# Designing a minibinder for a Treponema XRE-family helix-turn-helix domain

A surface that mixes leucine and phenylalanine with asparagine, aspartate and histidine poses a chemical problem: a binder has to cover the nonpolar side chains while compensating polar groups for the water it displaces. Here that surface belongs to the XRE-family helix-turn-helix domain of a DNA-binding transcriptional regulator from Treponema. All structures and binding effects below are computational predictions, with no experimental measurement behind them.

Target sequence: MKQTFDSKHFLNPVILPSETANNISNYIKASNLKIKDLQNLFGFEQPQAIYNWRSGKDLPSIDNLVKLAHFLNTTVDTLIAVDLRENEAVYDVPDEFQIR

Starting binder, 64 residues: PSPEEVREAERGLREIERLGFNTRLTRLIVEAARGSSEEFARALMIVRTLLRAQREKAAEAAAQ

Modelled complex:
Amino acid sequence: MKQTFDSKHFLNPVILPSETANNISNYIKASNLKIKDLQNLFGFEQPQAIYNWRSGKDLPSIDNLVKLAHFLNTTVDTLIAVDLRENEAVYDVPDEFQIR
Amino acid sequence: PSPEEVREAERGLREIERLGFNTRLTRLIVEAARGSSEEFARALMIVRTLLRAQREKAAEAAAQ
Repeated sequence: MKQTFDSKHFLNPVILPSETANNISNYIKASNLKIKDLQNLFGFEQPQAIYNWRSGKDLPSIDNLVKLAHFLNTTVDTLIAVDLRENEAVYDVPDEFQIR
Repeated sequence: PSPEEVREAERGLREIERLGFNTRLTRLIVEAARGSSEEFARALMIVRTLLRAQREKAAEAAAQ
């Protein structure tokens, strides 16, 4: 039996930077970790990266997201806000229909 | 790291787990740091910080 994939089963997730920054800020507040604690946990000499994550200027790297989620006792999936968009392409469609 | 630091890290990890916090990544960090006093001091600081934060969160919840 062949399984057919359609656009309802293949969504194109897009990260929402401002909403992700809001989630990060909210989970930091709920954790009772101070910015200095996070600075020390990450081994940063300056807190600027953490401020940039909270403002939405920067997304954390994948490694730092994993650490941040762990320190905040949550998951990467919880911290990252995504917008799910329908993909124009399906798996059995030729390459010219794939979205990059 | 001193034997006392190693024992403190293990006790702290057990307490964090007992409080319901996931420690899997922190245990990997502690184990990887066993060969370096500098790295182990950072690993122990992670354990101490997480334990304090968990206790403060529990205290705030009880006060509300």

The binder meets the target with its second and third helices and the loop before helix 2. Each candidate is built on the reference, the best design so far, and compared with it. Replacements are always in the binder.

## Leu28Gln

Leu28, in helix 2, has no steady contact with the target. The Leu28Gln variant's predicted binding far outperforms the starting design, and it becomes the reference.

Gln28 makes no steady contact either. Elsewhere, binder Gly20 gains a backbone hydrogen bond to target Asn73, and binder Arg52 no longer sits near the like charge of target Lys34. The effect is presumably indirect, perhaps a small change in how the binder settles.

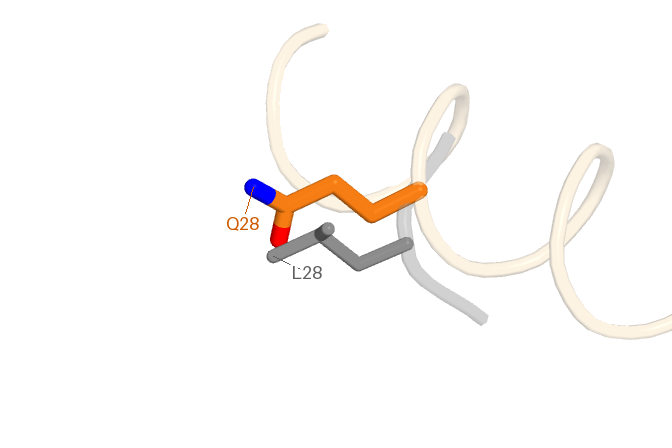
Leu28Gln, with the old side chain gray and the new one orange; target residues, blue in these close-ups, are too distant to appear. Dashes in these pictures mark polar contacts in a single prediction; the text follows the consensus of the predictions, so the two can differ.

## Arg24Met + Glu56Asp

Arg24 in helix 2 grazes target His70, and Glu56 in helix 3 rests against target Asn32. The pair seems to diminish predicted affinity and is dropped.

Met24 still grazes His70, while the shorter Asp56 hardly reaches Asn32. The binder's loop also loses the Gly20 bond to Asn73 and the packing of Phe21 on target His70 and Phe71. Loosening at both ends of the interface could explain the result.

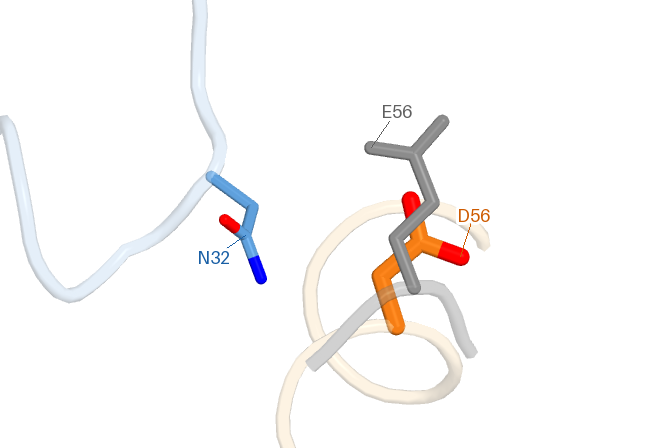
Glu56Asp beside target Asn32.

## Thr23Tyr + Met45Gln

Thr23 in the loop brushes target His70, and Met45 in helix 3 lies against target Asn40. This variant is predicted to bind much less strongly than the reference.

No reliable pose emerges, so there are no new contacts to interpret. Tyrosine may crowd the loop, or glutamine may pack less well than methionine.

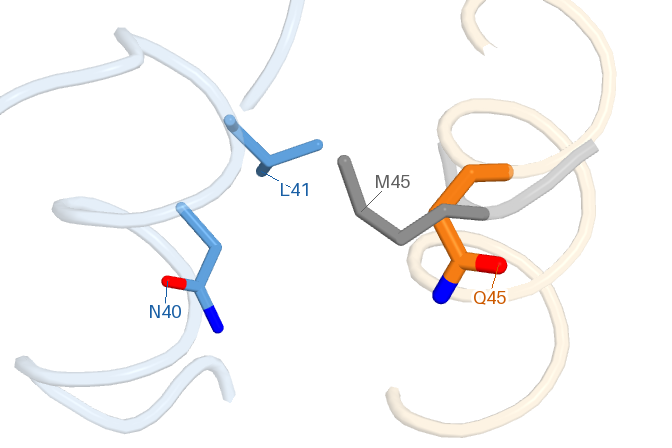
Met45Gln near target Asn40 and Leu41.

## Thr49Lys + Leu50Phe

In helix 3, Thr49 sits against target Asp37 and Leu41, and Leu50 against target Phe71. The variant's computed binding falls far short of the reference.

Its placement on the target is uncertain. Lysine could in principle pair with Asp37, but it also brings a charge next to Leu41, and phenylalanine may be too bulky beside Phe71.

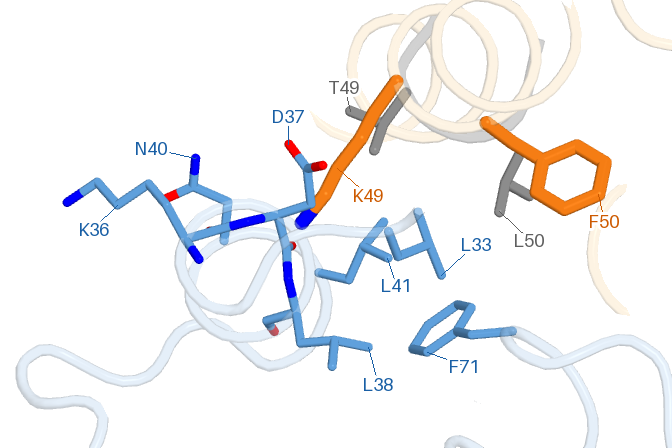
Thr49Lys + Leu50Phe laid onto the reference pose, near target residues including Asp37, Leu41 and Phe71.

## Met45Phe + Glu60Ala

Met45 contacts target Asn40, and Glu60, near the end of helix 3, hydrogen-bonds to target Asn32. Together the replacements appear to lower predicted affinity.

Phe45 reaches target Leu41 as well as Asn40, but Ala60 has no steady contact. The lost hydrogen bond may outweigh the added packing, although this pair cannot show what phenylalanine does alone.

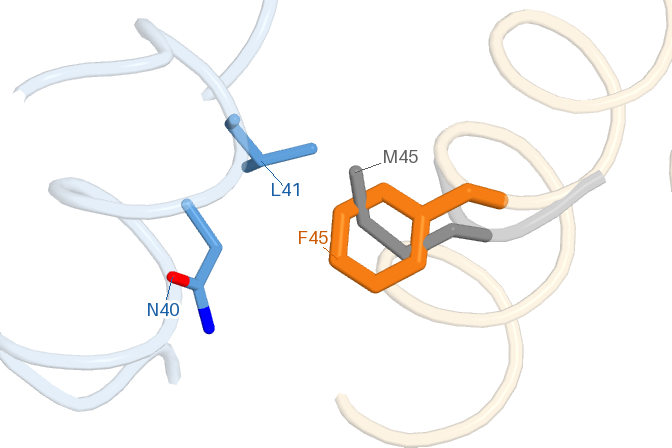
Met45Phe with target Asn40 and Leu41.

## Phe21Leu + Ala53Met

Phe21 in the loop lies across target His70, Phe71 and Asn73, while Ala53 in helix 3 nestles against target Asn32 and Leu33. Modelled binding is far weaker than for the reference.

The variant finds no dependable pose. Leucine gives up the ring's broad surface without adding a polar group, and methionine may not fit where alanine already touches the target. Either could be responsible.

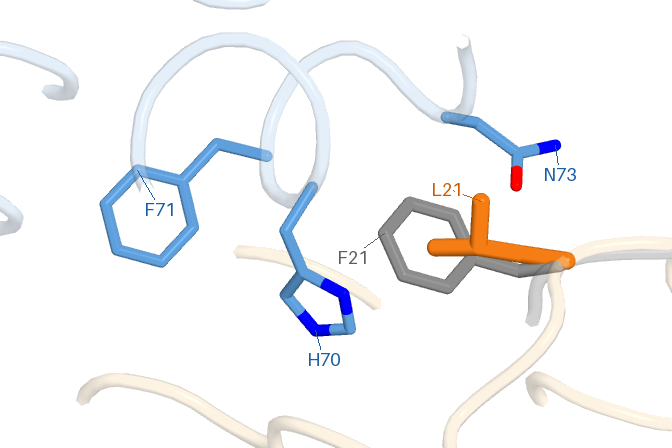
Phe21Leu laid onto the reference pose, beside target His70, Phe71 and Asn73.

## Asn22Phe

Asn22 in the loop makes a backbone hydrogen bond to target Asn73. The Asn22Phe variant's predicted binding underperforms the reference.

Phe22 keeps that bond and leans on target Asn73 and Thr74. Binder Leu25 and Leu50 also gain contacts, with target Lys67 and Leu41 respectively. However, the Gly20 bond disappears and Phe21 leaves His70 and Phe71. The ring probably shifts the loop, trading useful contacts for less valuable ones.

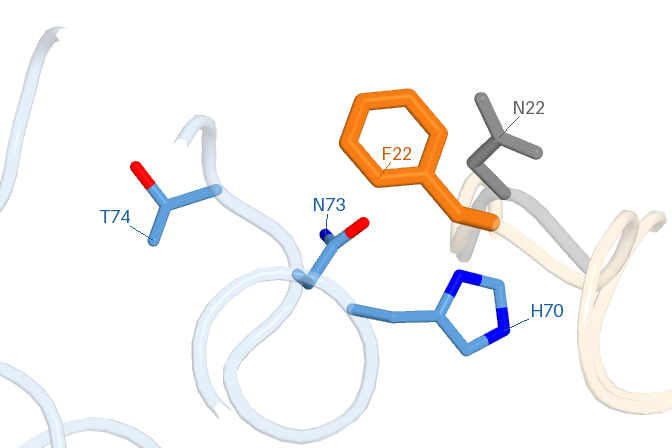
Asn22Phe with target His70, Asn73 and Thr74.

## Glu56Ala + Glu60Ala

Both glutamates meet target Asn32, Glu56 by packing and Glu60 by a hydrogen bond. Shortening them seems to reduce computed affinity.

Neither alanine keeps a steady contact, and the binder adopts a different pose. The glutamates may help hold this end of helix 3 in position.

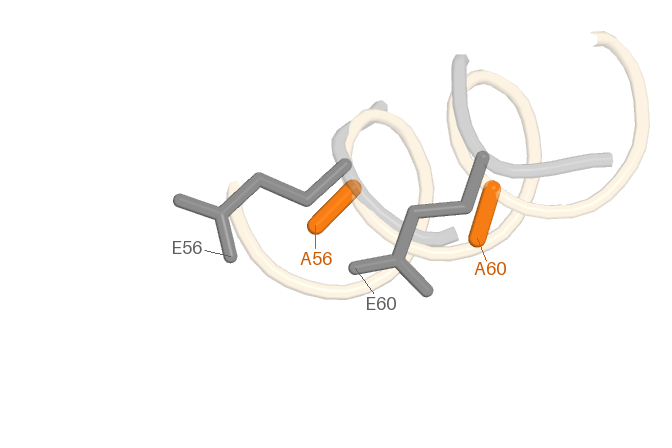
Glu56Ala + Glu60Ala, with the old binder laid onto the new pose and no target residue near enough to draw.

## Glu60Ala

This candidate changes only Glu60, the hydrogen-bond partner of target Asn32. It is expected to bind less strongly than the reference.

Ala60 loses the contact and the pose shifts. This replacement is costly on its own, probably because a methyl group cannot accept a hydrogen bond, and it may account for the losses in both earlier pairs containing it.

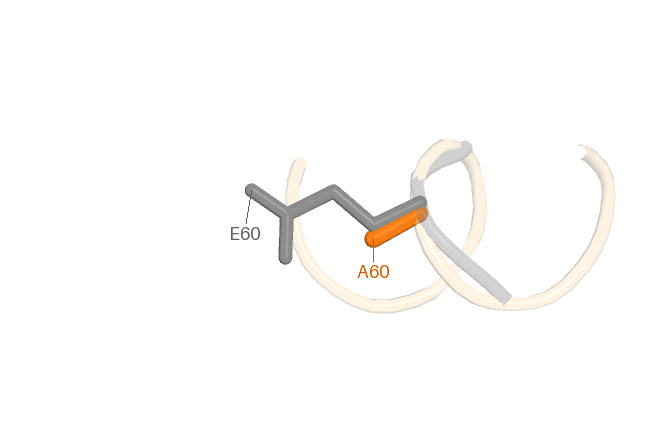
Glu60Ala, with the old binder laid onto the new pose and no target residue in range.

## Phe21Tyr + Arg52Leu

Phe21 covers target His70, Phe71 and Asn73, and Arg52 in helix 3 forms a salt bridge with target Asp37. The variant's predicted binding trails the reference by a wide margin.

No trustworthy pose results. Leucine cannot supply the charge that pairs with Asp37, which is a plausible cause, but tyrosine's added hydroxyl may also fit poorly.

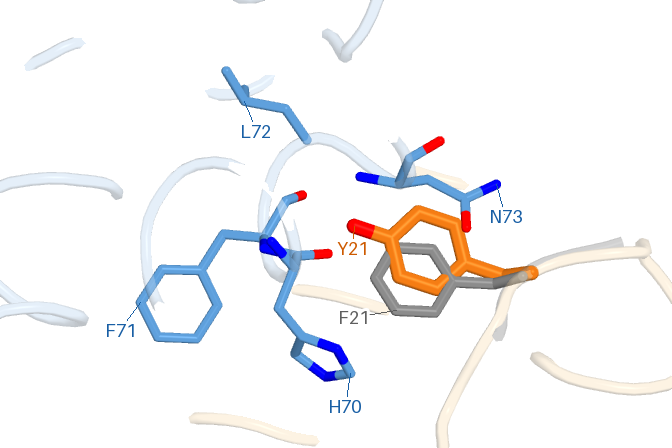
Phe21Tyr laid onto the reference pose, beside target His70, Phe71, Leu72 and Asn73.

## Phe21Gln + Thr49Ile

Phe21 again starts against target His70, Phe71 and Asn73, and Thr49 against target Asp37 and Leu41. The pair seems to enhance predicted affinity greatly and joins Leu28Gln in the new reference.

Gln21 hydrogen-bonds to the backbone of His70 and Phe71 while still resting on Asn73. The target's helix ends here, and helix ends typically expose carbonyls that an amide can satisfy. Ile49 keeps threonine's partners but offers Leu41 a more hydrophobic surface. Both changes make chemical sense, and neither is tested alone.

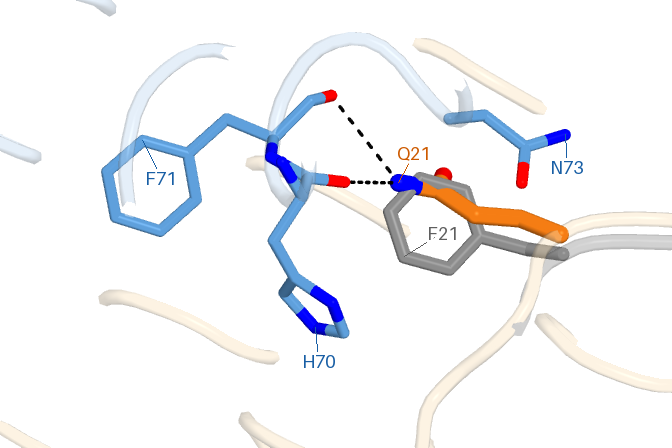
Phe21Gln with target His70, Phe71 and Asn73.

## Arg24Gln + Ala53Gly

Arg24 only skims target His70, whereas Ala53 fits against target Asn32 and Leu33. The variant is modelled to bind far more weakly than the reference.

Gln24 skims His70 as before, but Gly53 makes only glancing contact with target Ser31, Asn32 and Leu33. Glycine removes a packing methyl group and tends to destabilize helices, making it the likelier cause. Still, both pairs that replace Arg24 fare poorly, so that position may contribute.

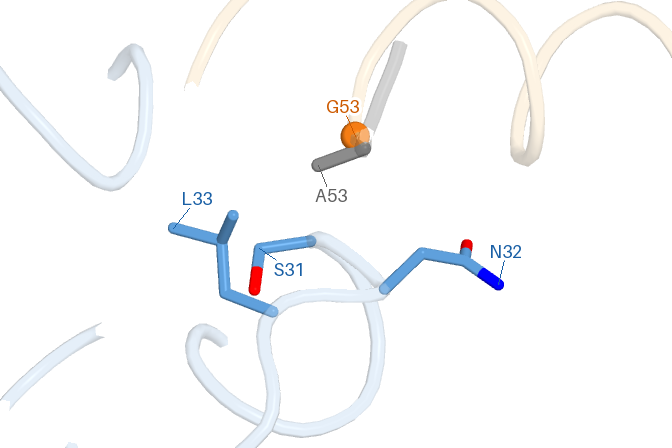
Ala53Gly facing target Ser31, Asn32 and Leu33.

## Glu38Arg

Glu38, early in helix 3, has no lasting target contact. The Glu38Arg variant's computed binding roughly parallels the reference, which stays unchanged.

Arg38 also stays clear of the target, which probably explains why reversing the charge matters so little.

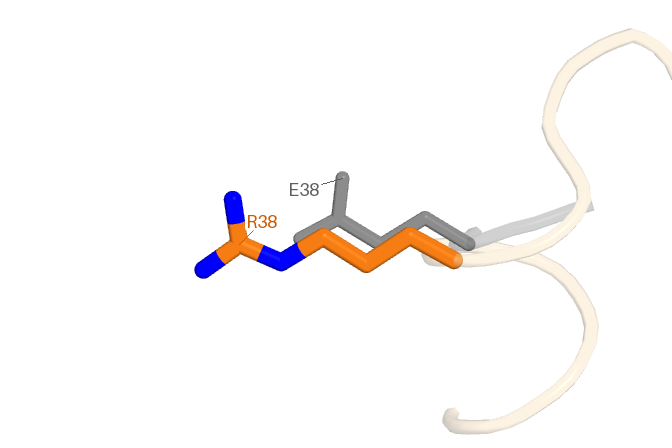
Glu38Arg, with no target residue close enough to show.

## Leu25Phe + Leu50Met

Leu25 in helix 2 rests on target His70, and Leu50 on target Phe71. These replacements appear to weaken predicted affinity.

Phe25 extends to target Val66 while keeping His70, but Met50 only brushes His70 and Phe71. Leucine's branched shape may suit Phe71 better, though the new ring at position 25 could share the blame.

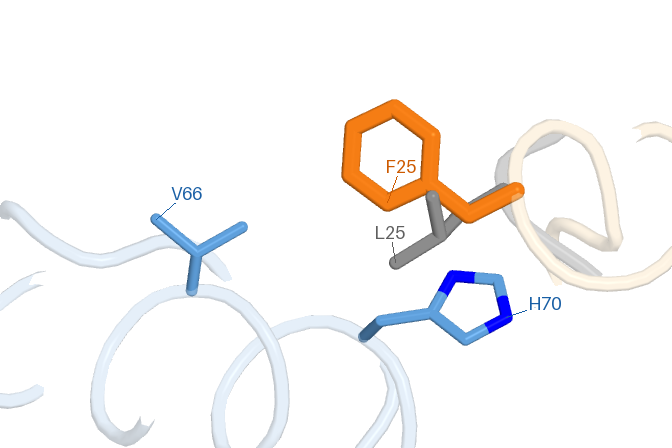
Leu25Phe with target Val66 and His70.

## Asn22Asp + Glu60Asp

Asn22 bonds through its backbone to target Asn73, and Glu60 bonds to target Asn32. The variant is predicted to bind about as strongly as the reference and is not carried forward.

Both hydrogen bonds survive. Asp22 is close to asparagine in shape, and Asp60 retains the carboxylate that alanine lacks, which likely explains the tolerance.

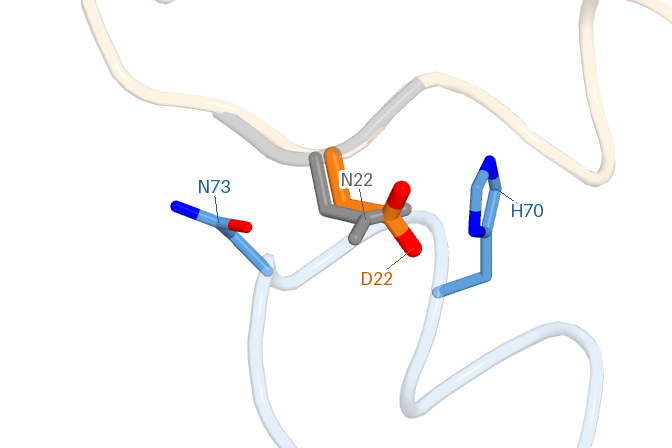
Asn22Asp near target His70 and Asn73.

## Arg42Lys + Arg52Met

In helix 3, Arg42 hydrogen-bonds to the backbone of target Leu41, and Arg52 pairs with target Asp37. The variant's modelled binding greatly underperforms the reference.

Lys42 makes no steady contact, Met52 scarcely meets Asp37, and binder Glu56 comes away from Asn32. Lysine keeps the charge but lacks arginine's reach and broad hydrogen-bonding group. Both candidates that remove the Asp37 salt bridge suffer badly, suggesting it matters, although each carries a second replacement.

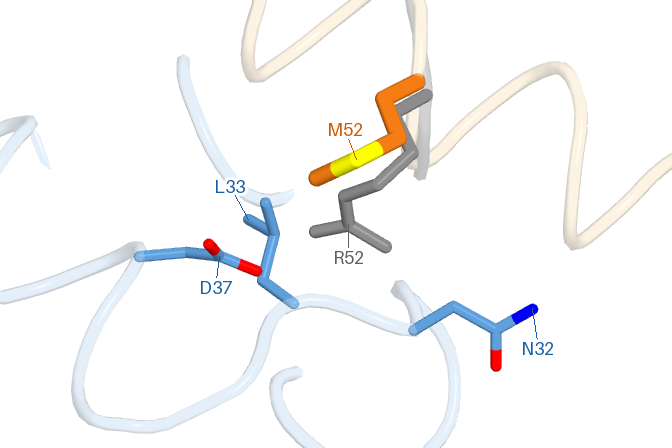
Arg52Met with target Asn32, Leu33 and Asp37.

## Ile29Gln + Glu38Arg

Neither Ile29 in helix 2 nor Glu38 in helix 3 touches the target consistently. The pair seems to improve predicted affinity and enters the reference.

Neither new side chain makes a steady contact, so the contacts do not explain the gain. Since Glu38Arg alone changes little, Ile29Gln is the probable source, by itself or in combination with it.

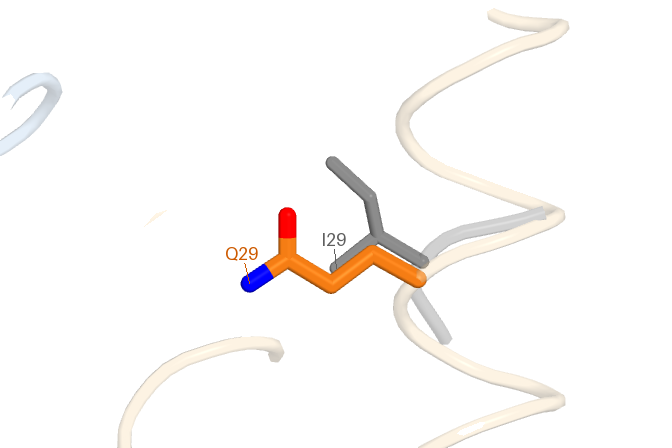
Ile29Gln, with no target residue near enough to appear.

## The resulting design

The best design carries Phe21Gln + Leu28Gln + Ile29Gln + Glu38Arg + Thr49Ile. It is predicted to bind far better than the start, with a confidently modelled interface.

Final sequence: PSPEEVREAERGLREIERLGQNTRLTRQQVEAARGSSREFARALMIVRILLRAQREKAAEAAAQ

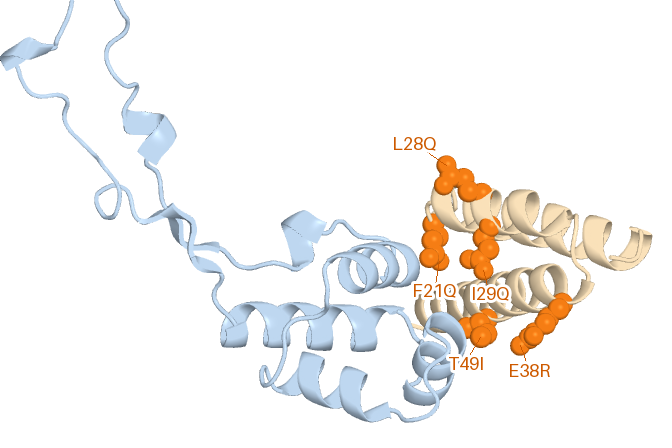
The final complex, with the target pale blue, the binder pale orange and side chains that differ from the start as orange spheres.

## What this target wants from a binder

Around target His70, Phe71 and Asn73, the predictions favor a loop that makes hydrogen bonds, through the backbone at binder positions 20 and 22 and a glutamine side chain at 21. Binder Leu25 and Thr26 add packing and hydrogen bonds at His70.

In the middle, they favor aliphatic side chains: binder Met45 against target Asn40, with Ile46, Ile49 and Leu50 over Leu41, and Leu50 also meeting Phe71. Small Ala53 suits target Asn32 and Leu33. Polar anchors flank this patch, with binder Arg42 bonding to the backbone of Asn40 and Leu41, Arg52 pairing with Asp37, and a carboxylate at 60 bonding to Asn32. Away from the interface, glutamine is favored at binder position 28 and probably at 29.

The predictions argue against phenylalanine at binder position 22 and alanine at 60. With less certainty, because the evidence comes from pairs, they also disfavor losing the arginines at 42 and 52, lysine at 49, and glycine or a large residue at 53. Added aromatic bulk brings no predicted gain in any candidate that carries it, even where it makes new contacts.